Researcher: The site includes a loop glycine, a residue with no side chain to cover its backbone, close to a helical patch of leucines. The target is a helix-turn-helix transcriptional regulator from Synechococcales, possibly just one domain of it, and the binder is a 90-residue minibinder.

Target: MPSLLPSLVTSPTELVSTAERVSPAEQRVLEHLRQGLSNKAIAAVLVLSHRTVESHVSSLLAKTGCGNRSQLLLWALGER

Starting binder: PNSEEEMREMIEEFLELLENFAEFLLQEGRSERAERALFNLIRNEIDDIREEFGNLEIFDEVEDIMERLERGEDDESVARALLRVVRANR

This is the structural model for those sequences.
Amino acid sequence: MPSLLPSLVTSPTELVSTAERVSPAEQRVLEHLRQGLSNKAIAAVLVLSHRTVESHVSSLLAKTGCGNRSQLLLWALGER
Amino acid sequence: PNSEEEMREMIEEFLELLENFAEFLLQEGRSERAERALFNLIRNEIDDIREEFGNLEIFDEVEDIMERLERGEDDESVARALLRVVRANR
Repeated sequence: MPSLLPSLVTSPTELVSTAERVSPAEQRVLEHLRQGLSNKAIAAVLVLSHRTVESHVSSLLAKTGCGNRSQLLLWALGER
Repeated sequence: PNSEEEMREMIEEFLELLENFAEFLLQEGRSERAERALFNLIRNEIDDIREEFGNLEIFDEVEDIMERLERGEDDESVARALLRVVRANR
């Protein structure tokens, strides 16, 4: 048995799956966060409750690995 | 009361935002777009907390420091001032 060519086990799926899992609602939140809107302002623009926006931000933090909203803003702008 | 706890949580998140912005200002080659967005976020958070809970002295201090940045004071001086506000309010 050859040992070290398990070949194409390494897949780019991790990168793609993180980006693909951002829902349309979460993407709308990101678009406004990129402009510097607060959660309250995002809720008003999207006609959502503050709690719903907080839930979307929490989901985005988990999906992106960011620790807080300012890191998420930087991530959304390609700054990390 | 219950709203006091909510205000405390919002203030803590605001302090984290200030800290991240200060650290961002110290980076070389940073994006003007990202700097503007973080600046806007800070001002919007101040406005939101003021509207809900009233003014706090920390907001006046932060706004003064942010005005120094807009007038062209060096980033290190502004960043250090922001970090001192953060430490004083923890």

Modeller: All the structures and effects here are computed, with each predicted complex judged at its interface, and none is measured. Each variant is compared with the reference, the best design so far.

Researcher: What is the expected affinity change for L41V in the binder?

Modeller: A decrease. L41, on the binder's second helix, rests against target G36 and L73 and shares a backbone hydrogen bond with G36. Valine keeps only the packing on G36, probably because it is too short to span both. Binder N20 and R33 also lose contacts.

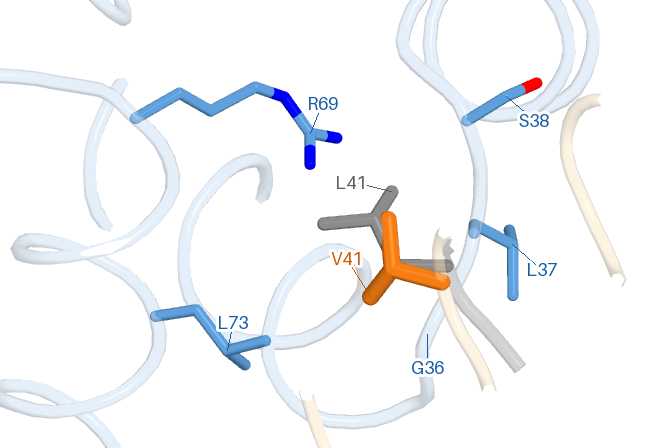
L41V beside target G36, L37, S38, R69 and L73, with the old side chain gray, the new one orange and the target's residues blue. Each close-up shows one of several predicted models, with close polar atoms joined by dashes; the text goes by what most predictions agree on, which may be fewer bonds.

Researcher: Does F24T outperform the reference?

Modeller: No, it is predicted to underperform. F24, on the first helix, lies against target L74, which threonine hardly reaches. A small polar side chain seems a poor cover for that leucine.

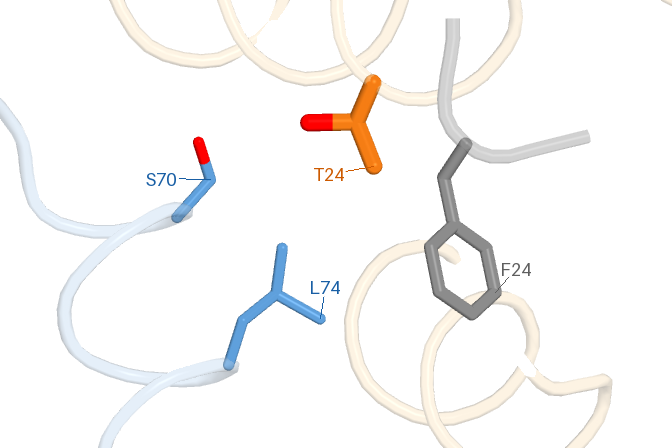
F24T with target S70 and L74.

Researcher: Are S31K and A34M worth making together?

Modeller: Probably not; predicted binding falls sharply. Binder S31, in a loop, hydrogen-bonds to target E79, and binder A34 packs against the same glutamate. The longer side chains may crowd it, but the variant has no reliable docked structure to check.

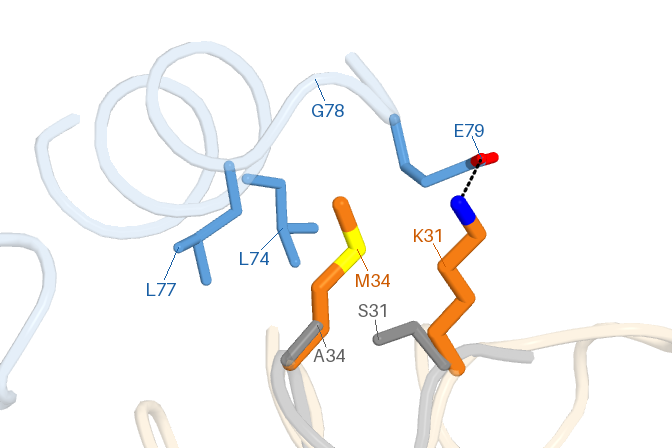
S31K and A34M with target L74, L77, G78 and E79.

Researcher: How would binding shift with R33E and L38Y?

Modeller: It is expected to weaken greatly. Glutamate turns a like-charge approach to target R34 into a salt bridge, and tyrosine keeps the leucine's contacts with target S70, L73 and L74. However, binder L41 loses target L73, and binder E45 loses its salt bridge to target R69. The bulky ring may push the helix away, though the swaps can't be separated.

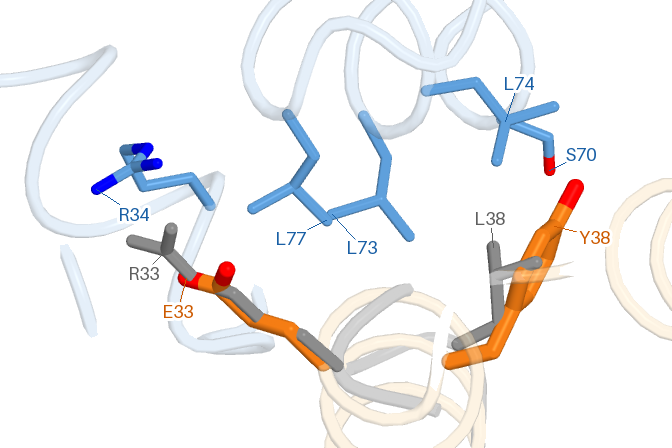
R33E and L38Y with target R34, S70, L73, L74 and L77.

Researcher: What change is expected from D48N with E51L?

Modeller: A large drop in predicted affinity. Binder D48 hydrogen-bonds to target S38 and lies against target K40, which forms a salt bridge with binder E51. No dependable pose emerges, plausibly because both negative charges beside that lysine are gone.

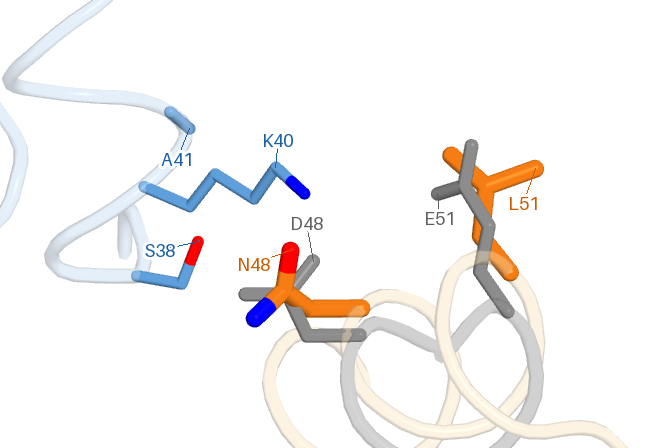
D48N and E51L with target S38, K40 and A41.

Researcher: Does R33V with A34F beat the reference?

Modeller: No, it is predicted to fall far short. Binder R33 packs against target L77 and binder A34 against target E79. A ring may not fit where a methyl group sits, but the docking is too uncertain to blame either swap.

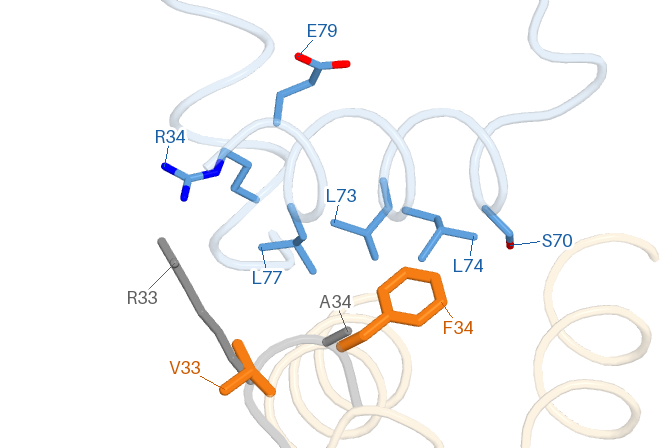
R33V and A34F with target R34, S70, L73, L74, L77 and E79.

Researcher: Is A34I with L38Q worthwhile?

Modeller: Probably not; a steep loss of binding is predicted, with no trustworthy placement. Isoleucine adds bulk beside target E79, while glutamine brings a polar amide to target L73 and L74. Either could be responsible.

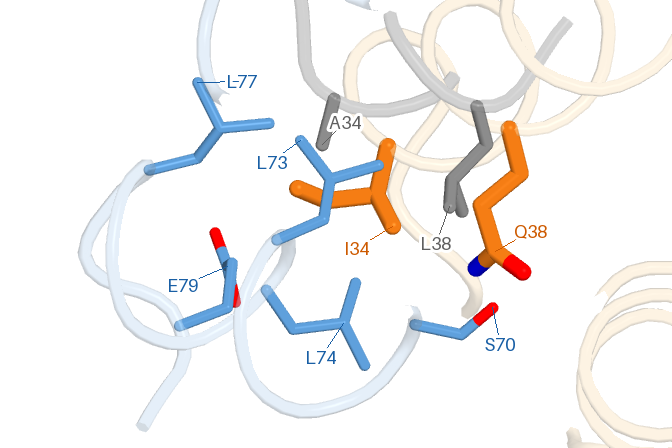
A34I and L38Q with target S70, L73, L74, L77 and E79.

Researcher: How would binding respond to L38A alone?

Modeller: It would be much weaker in the prediction, and the complex becomes uncertain. Alanine presumably leaves a gap where the leucine meets target S70, L73 and L74. This single swap suggests that binder L38 is an anchor.

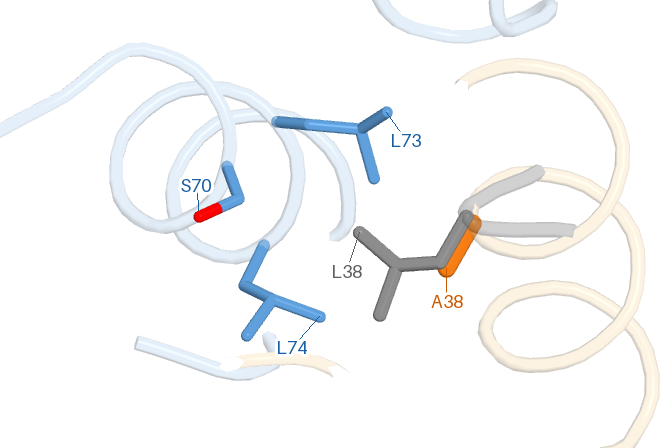
L38A laid onto the earlier design's pose, with target S70, L73 and L74.

Researcher: What happens to affinity with N20A and E45L?

Modeller: It is expected to decrease. Binder N20 hydrogen-bonds to target N68 and S70, whereas alanine only grazes S70. Binder E45 pairs with target R69, whereas leucine finds no stable partner. Both polar links go at once, so their shares are unknown.

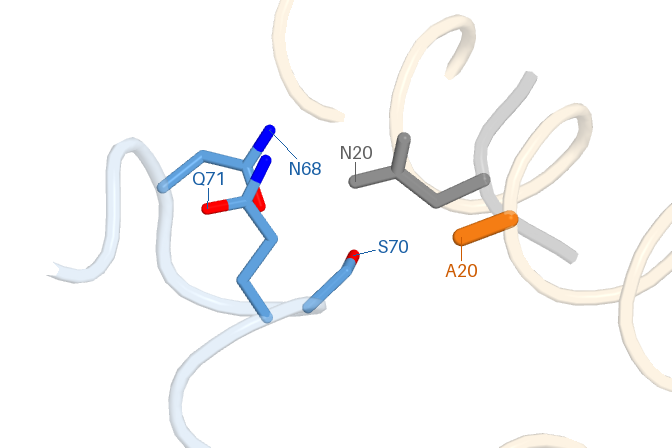
N20A with target N68, S70 and Q71.

Researcher: Is S31E an improvement on the reference?

Modeller: No, predicted binding is weaker. The serine's hydrogen bond to target E79 disappears, as does binder A34's packing there. The two glutamates probably repel each other.

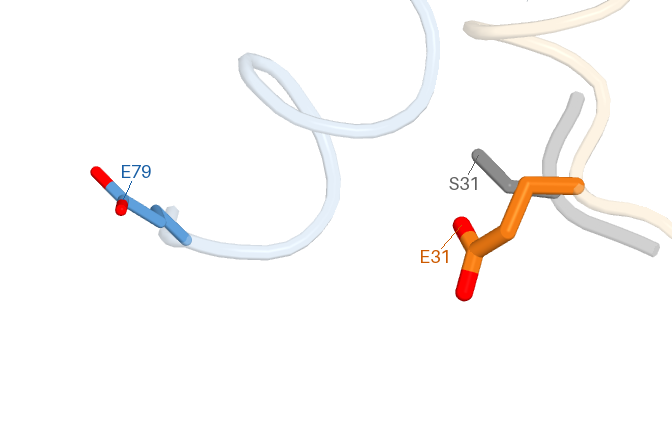
S31E with target E79.

Researcher: Would R33I with L41K pay off?

Modeller: Probably not; modelled binding drops heavily, leaving no credible pose. Isoleucine changes the contact with target L77, and lysine puts a charge where leucine covers target G36 and L73, near target R69. That looks unfavorable, but the lysine isn't tested alone.

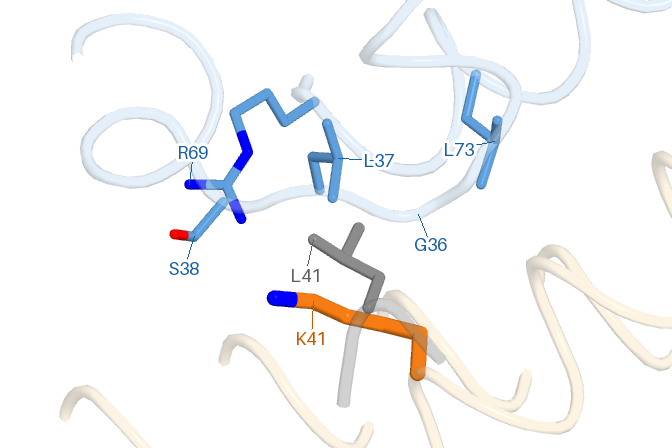
L41K with target G36, L37, S38, R69 and L73.

Researcher: Which way would N40G move binding?

Modeller: Far down, by the prediction. Binder N40 only brushes target Q35 and G36, and glycine still brushes G36, so the contacts don't explain it. Glycine may destabilize the second helix, which carries much of the interface.

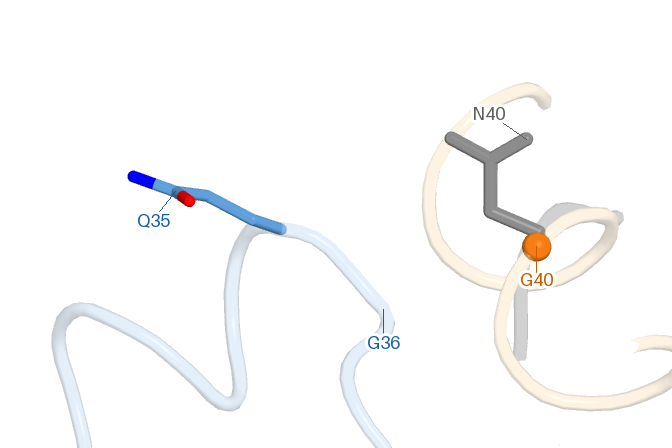
N40G with target Q35 and G36.

Researcher: What affinity change is expected for E16Y?

Modeller: None to speak of. Binder E16, on the first helix, skims target N68. Tyrosine skims N68 and S70 without settling against either, so the starting design remains the reference.

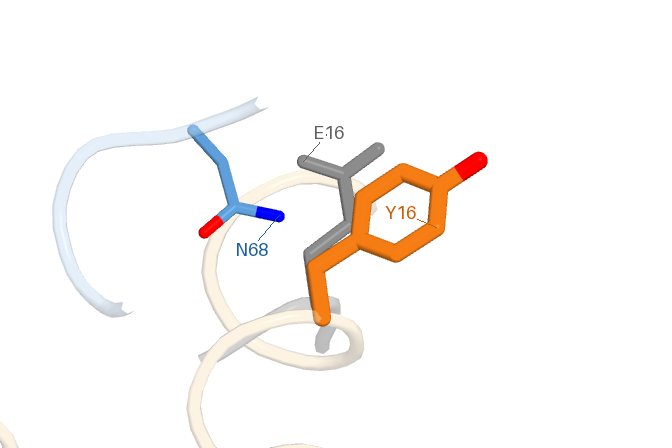
E16Y with target N68.

Researcher: Does D48Y do better than the reference?

Modeller: No, it is predicted to do far worse, with no convincing docked arrangement. The aspartate's hydrogen bond to target S38 and its charge beside target K40 give way to a large neutral ring. Either the lost chemistry or the added bulk could matter.

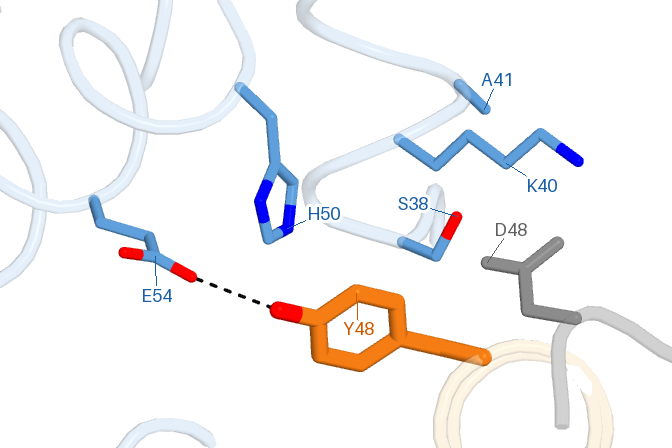
D48Y with target S38, K40, A41, H50 and E54.

Researcher: Is A37S worth making?

Modeller: Probably, yes; a gain in binding is predicted. Serine keeps the alanine's packing on target L73 and adds a hydrogen bond to the backbone of target R34. Binder N40 also bonds to the backbone of target Q35, though binder N20 stops packing on target S70. A small hydroxyl seems to suit this exposed backbone, and the variant becomes the reference.

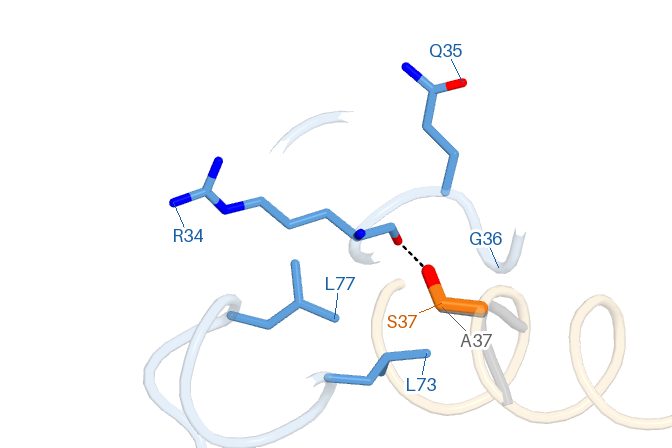
A37S with target R34, Q35, G36, L73 and L77.

Researcher: How would binding shift on adding E16D and M66Q?

Modeller: It is expected to strengthen, although the swapped residues' own contacts don't show why. Binder D16 just grazes target N68 and S70, and position 66, on the third helix, stays off the target. Elsewhere, binder E13 gains a salt bridge to target R69, N20 regains its packing on target S70, and F24 reaches target E79. The hydrogen bonds from binder S31 and N40 are lost. The binder may settle slightly differently, and both swaps join the reference.

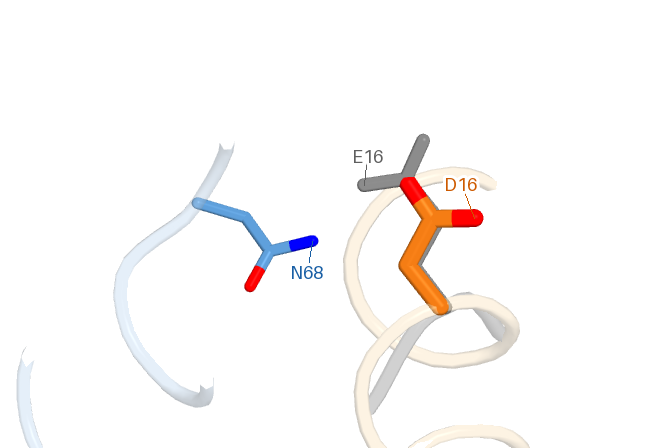
E16D with target N68.

Researcher: What is the expected effect of F24M on affinity?

Modeller: A decrease. Binder F24 now packs against target L74 and E79, while methionine scarcely meets L74. Since threonine also loses ground here, the broad ring seems to provide something that neither replacement can.

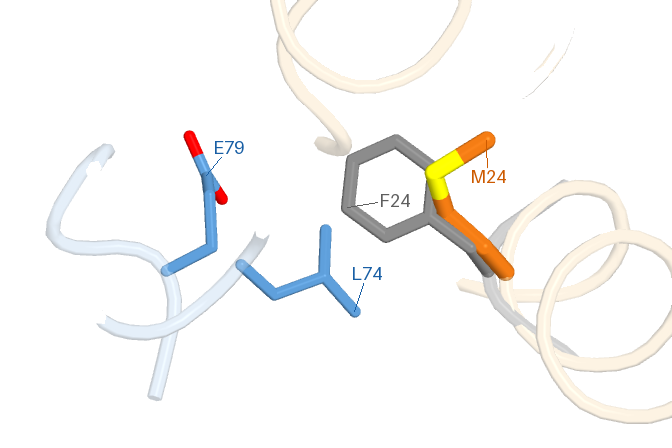
F24M with target L74 and E79.

Researcher: Does S37T outperform the reference?

Modeller: No, it underperforms by a wide margin in the prediction. Threonine packs on target L73 and L77 but loses the hydrogen bond to the backbone of target R34, and binder R33 again approaches that arginine's like charge. Alanine lacks the bond too, so the size of the loss suggests that the extra methyl also disturbs the fit.

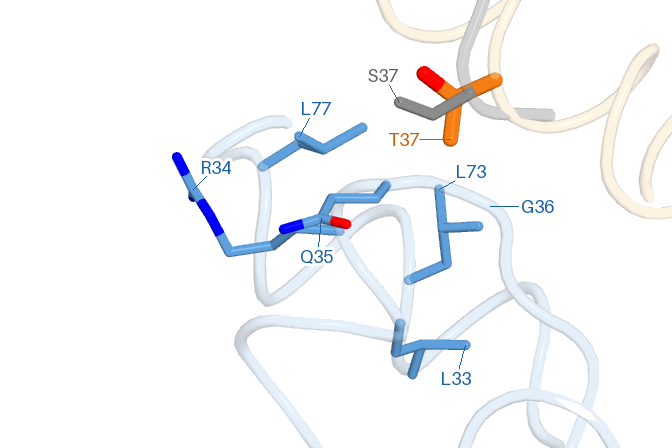
S37T with target L33, R34, Q35, G36, L73 and L77.

Researcher: Are L17F and R80N worth making?

Modeller: Probably, yes; binding is predicted to rise. On the first helix, L17 hardly touches target S70, whereas phenylalanine packs against target N68, R69 and S70. Binder N20 trades its hydrogen bond with N68 for one to the backbone of S70, and binder L41 gains packing on S70. Position 80, on the fourth helix, has no lasting target contact either way. The ring is the likelier cause, but it isn't isolated, and both swaps are kept.

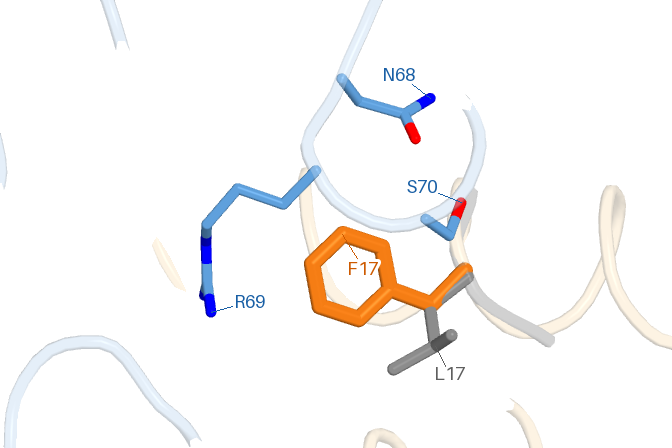
L17F with target N68, R69 and S70.

Researcher: Which design is best overall?

Modeller: The one carrying E16D, L17F, A37S, M66Q and R80N. It is predicted to bind far better than the start, with a confidently modelled interface.

Final binder: PNSEEEMREMIEEFLDFLENFAEFLLQEGRSERAERSLFNLIRNEIDDIREEFGNLEIFDEVEDIQERLERGEDDESVANALLRVVRANR

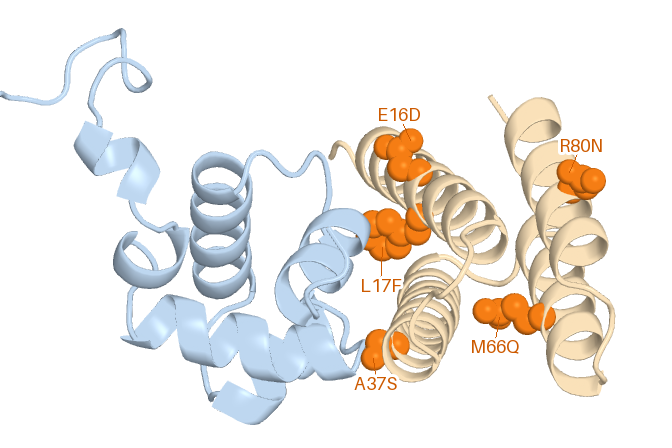
The whole final complex, with the target pale blue, the binder pale orange and the side chains that differ from the start as orange spheres.

Researcher: So what does this target want from a binder?

Modeller: The predictions favor a close-fitting hydrophobic center: binder L38 and L41 over target S70 and L73, with L38 and the ring of F24 covering target L74. The best design also lays F17 across target N68 to S70. Small side chains seem to suit binder positions 34 and 37, with serine at 37 bonding to the target's backbone.

Around that center, they favor polar partners: binder N20 for target S70, N44 for the backbone of target G36, E13 and E45 for target R69, and D48 and E51 for the target's S38 and K40. Several of these are tested only in pairs or not at all.

They disfavor shrinking binder positions 38 or 41, removing the ring at 24, and introducing glutamate at 31, threonine at 37, glycine at 40 or tyrosine at 48. Extra bulk at 34 also looks risky, though it only ever appears alongside another swap.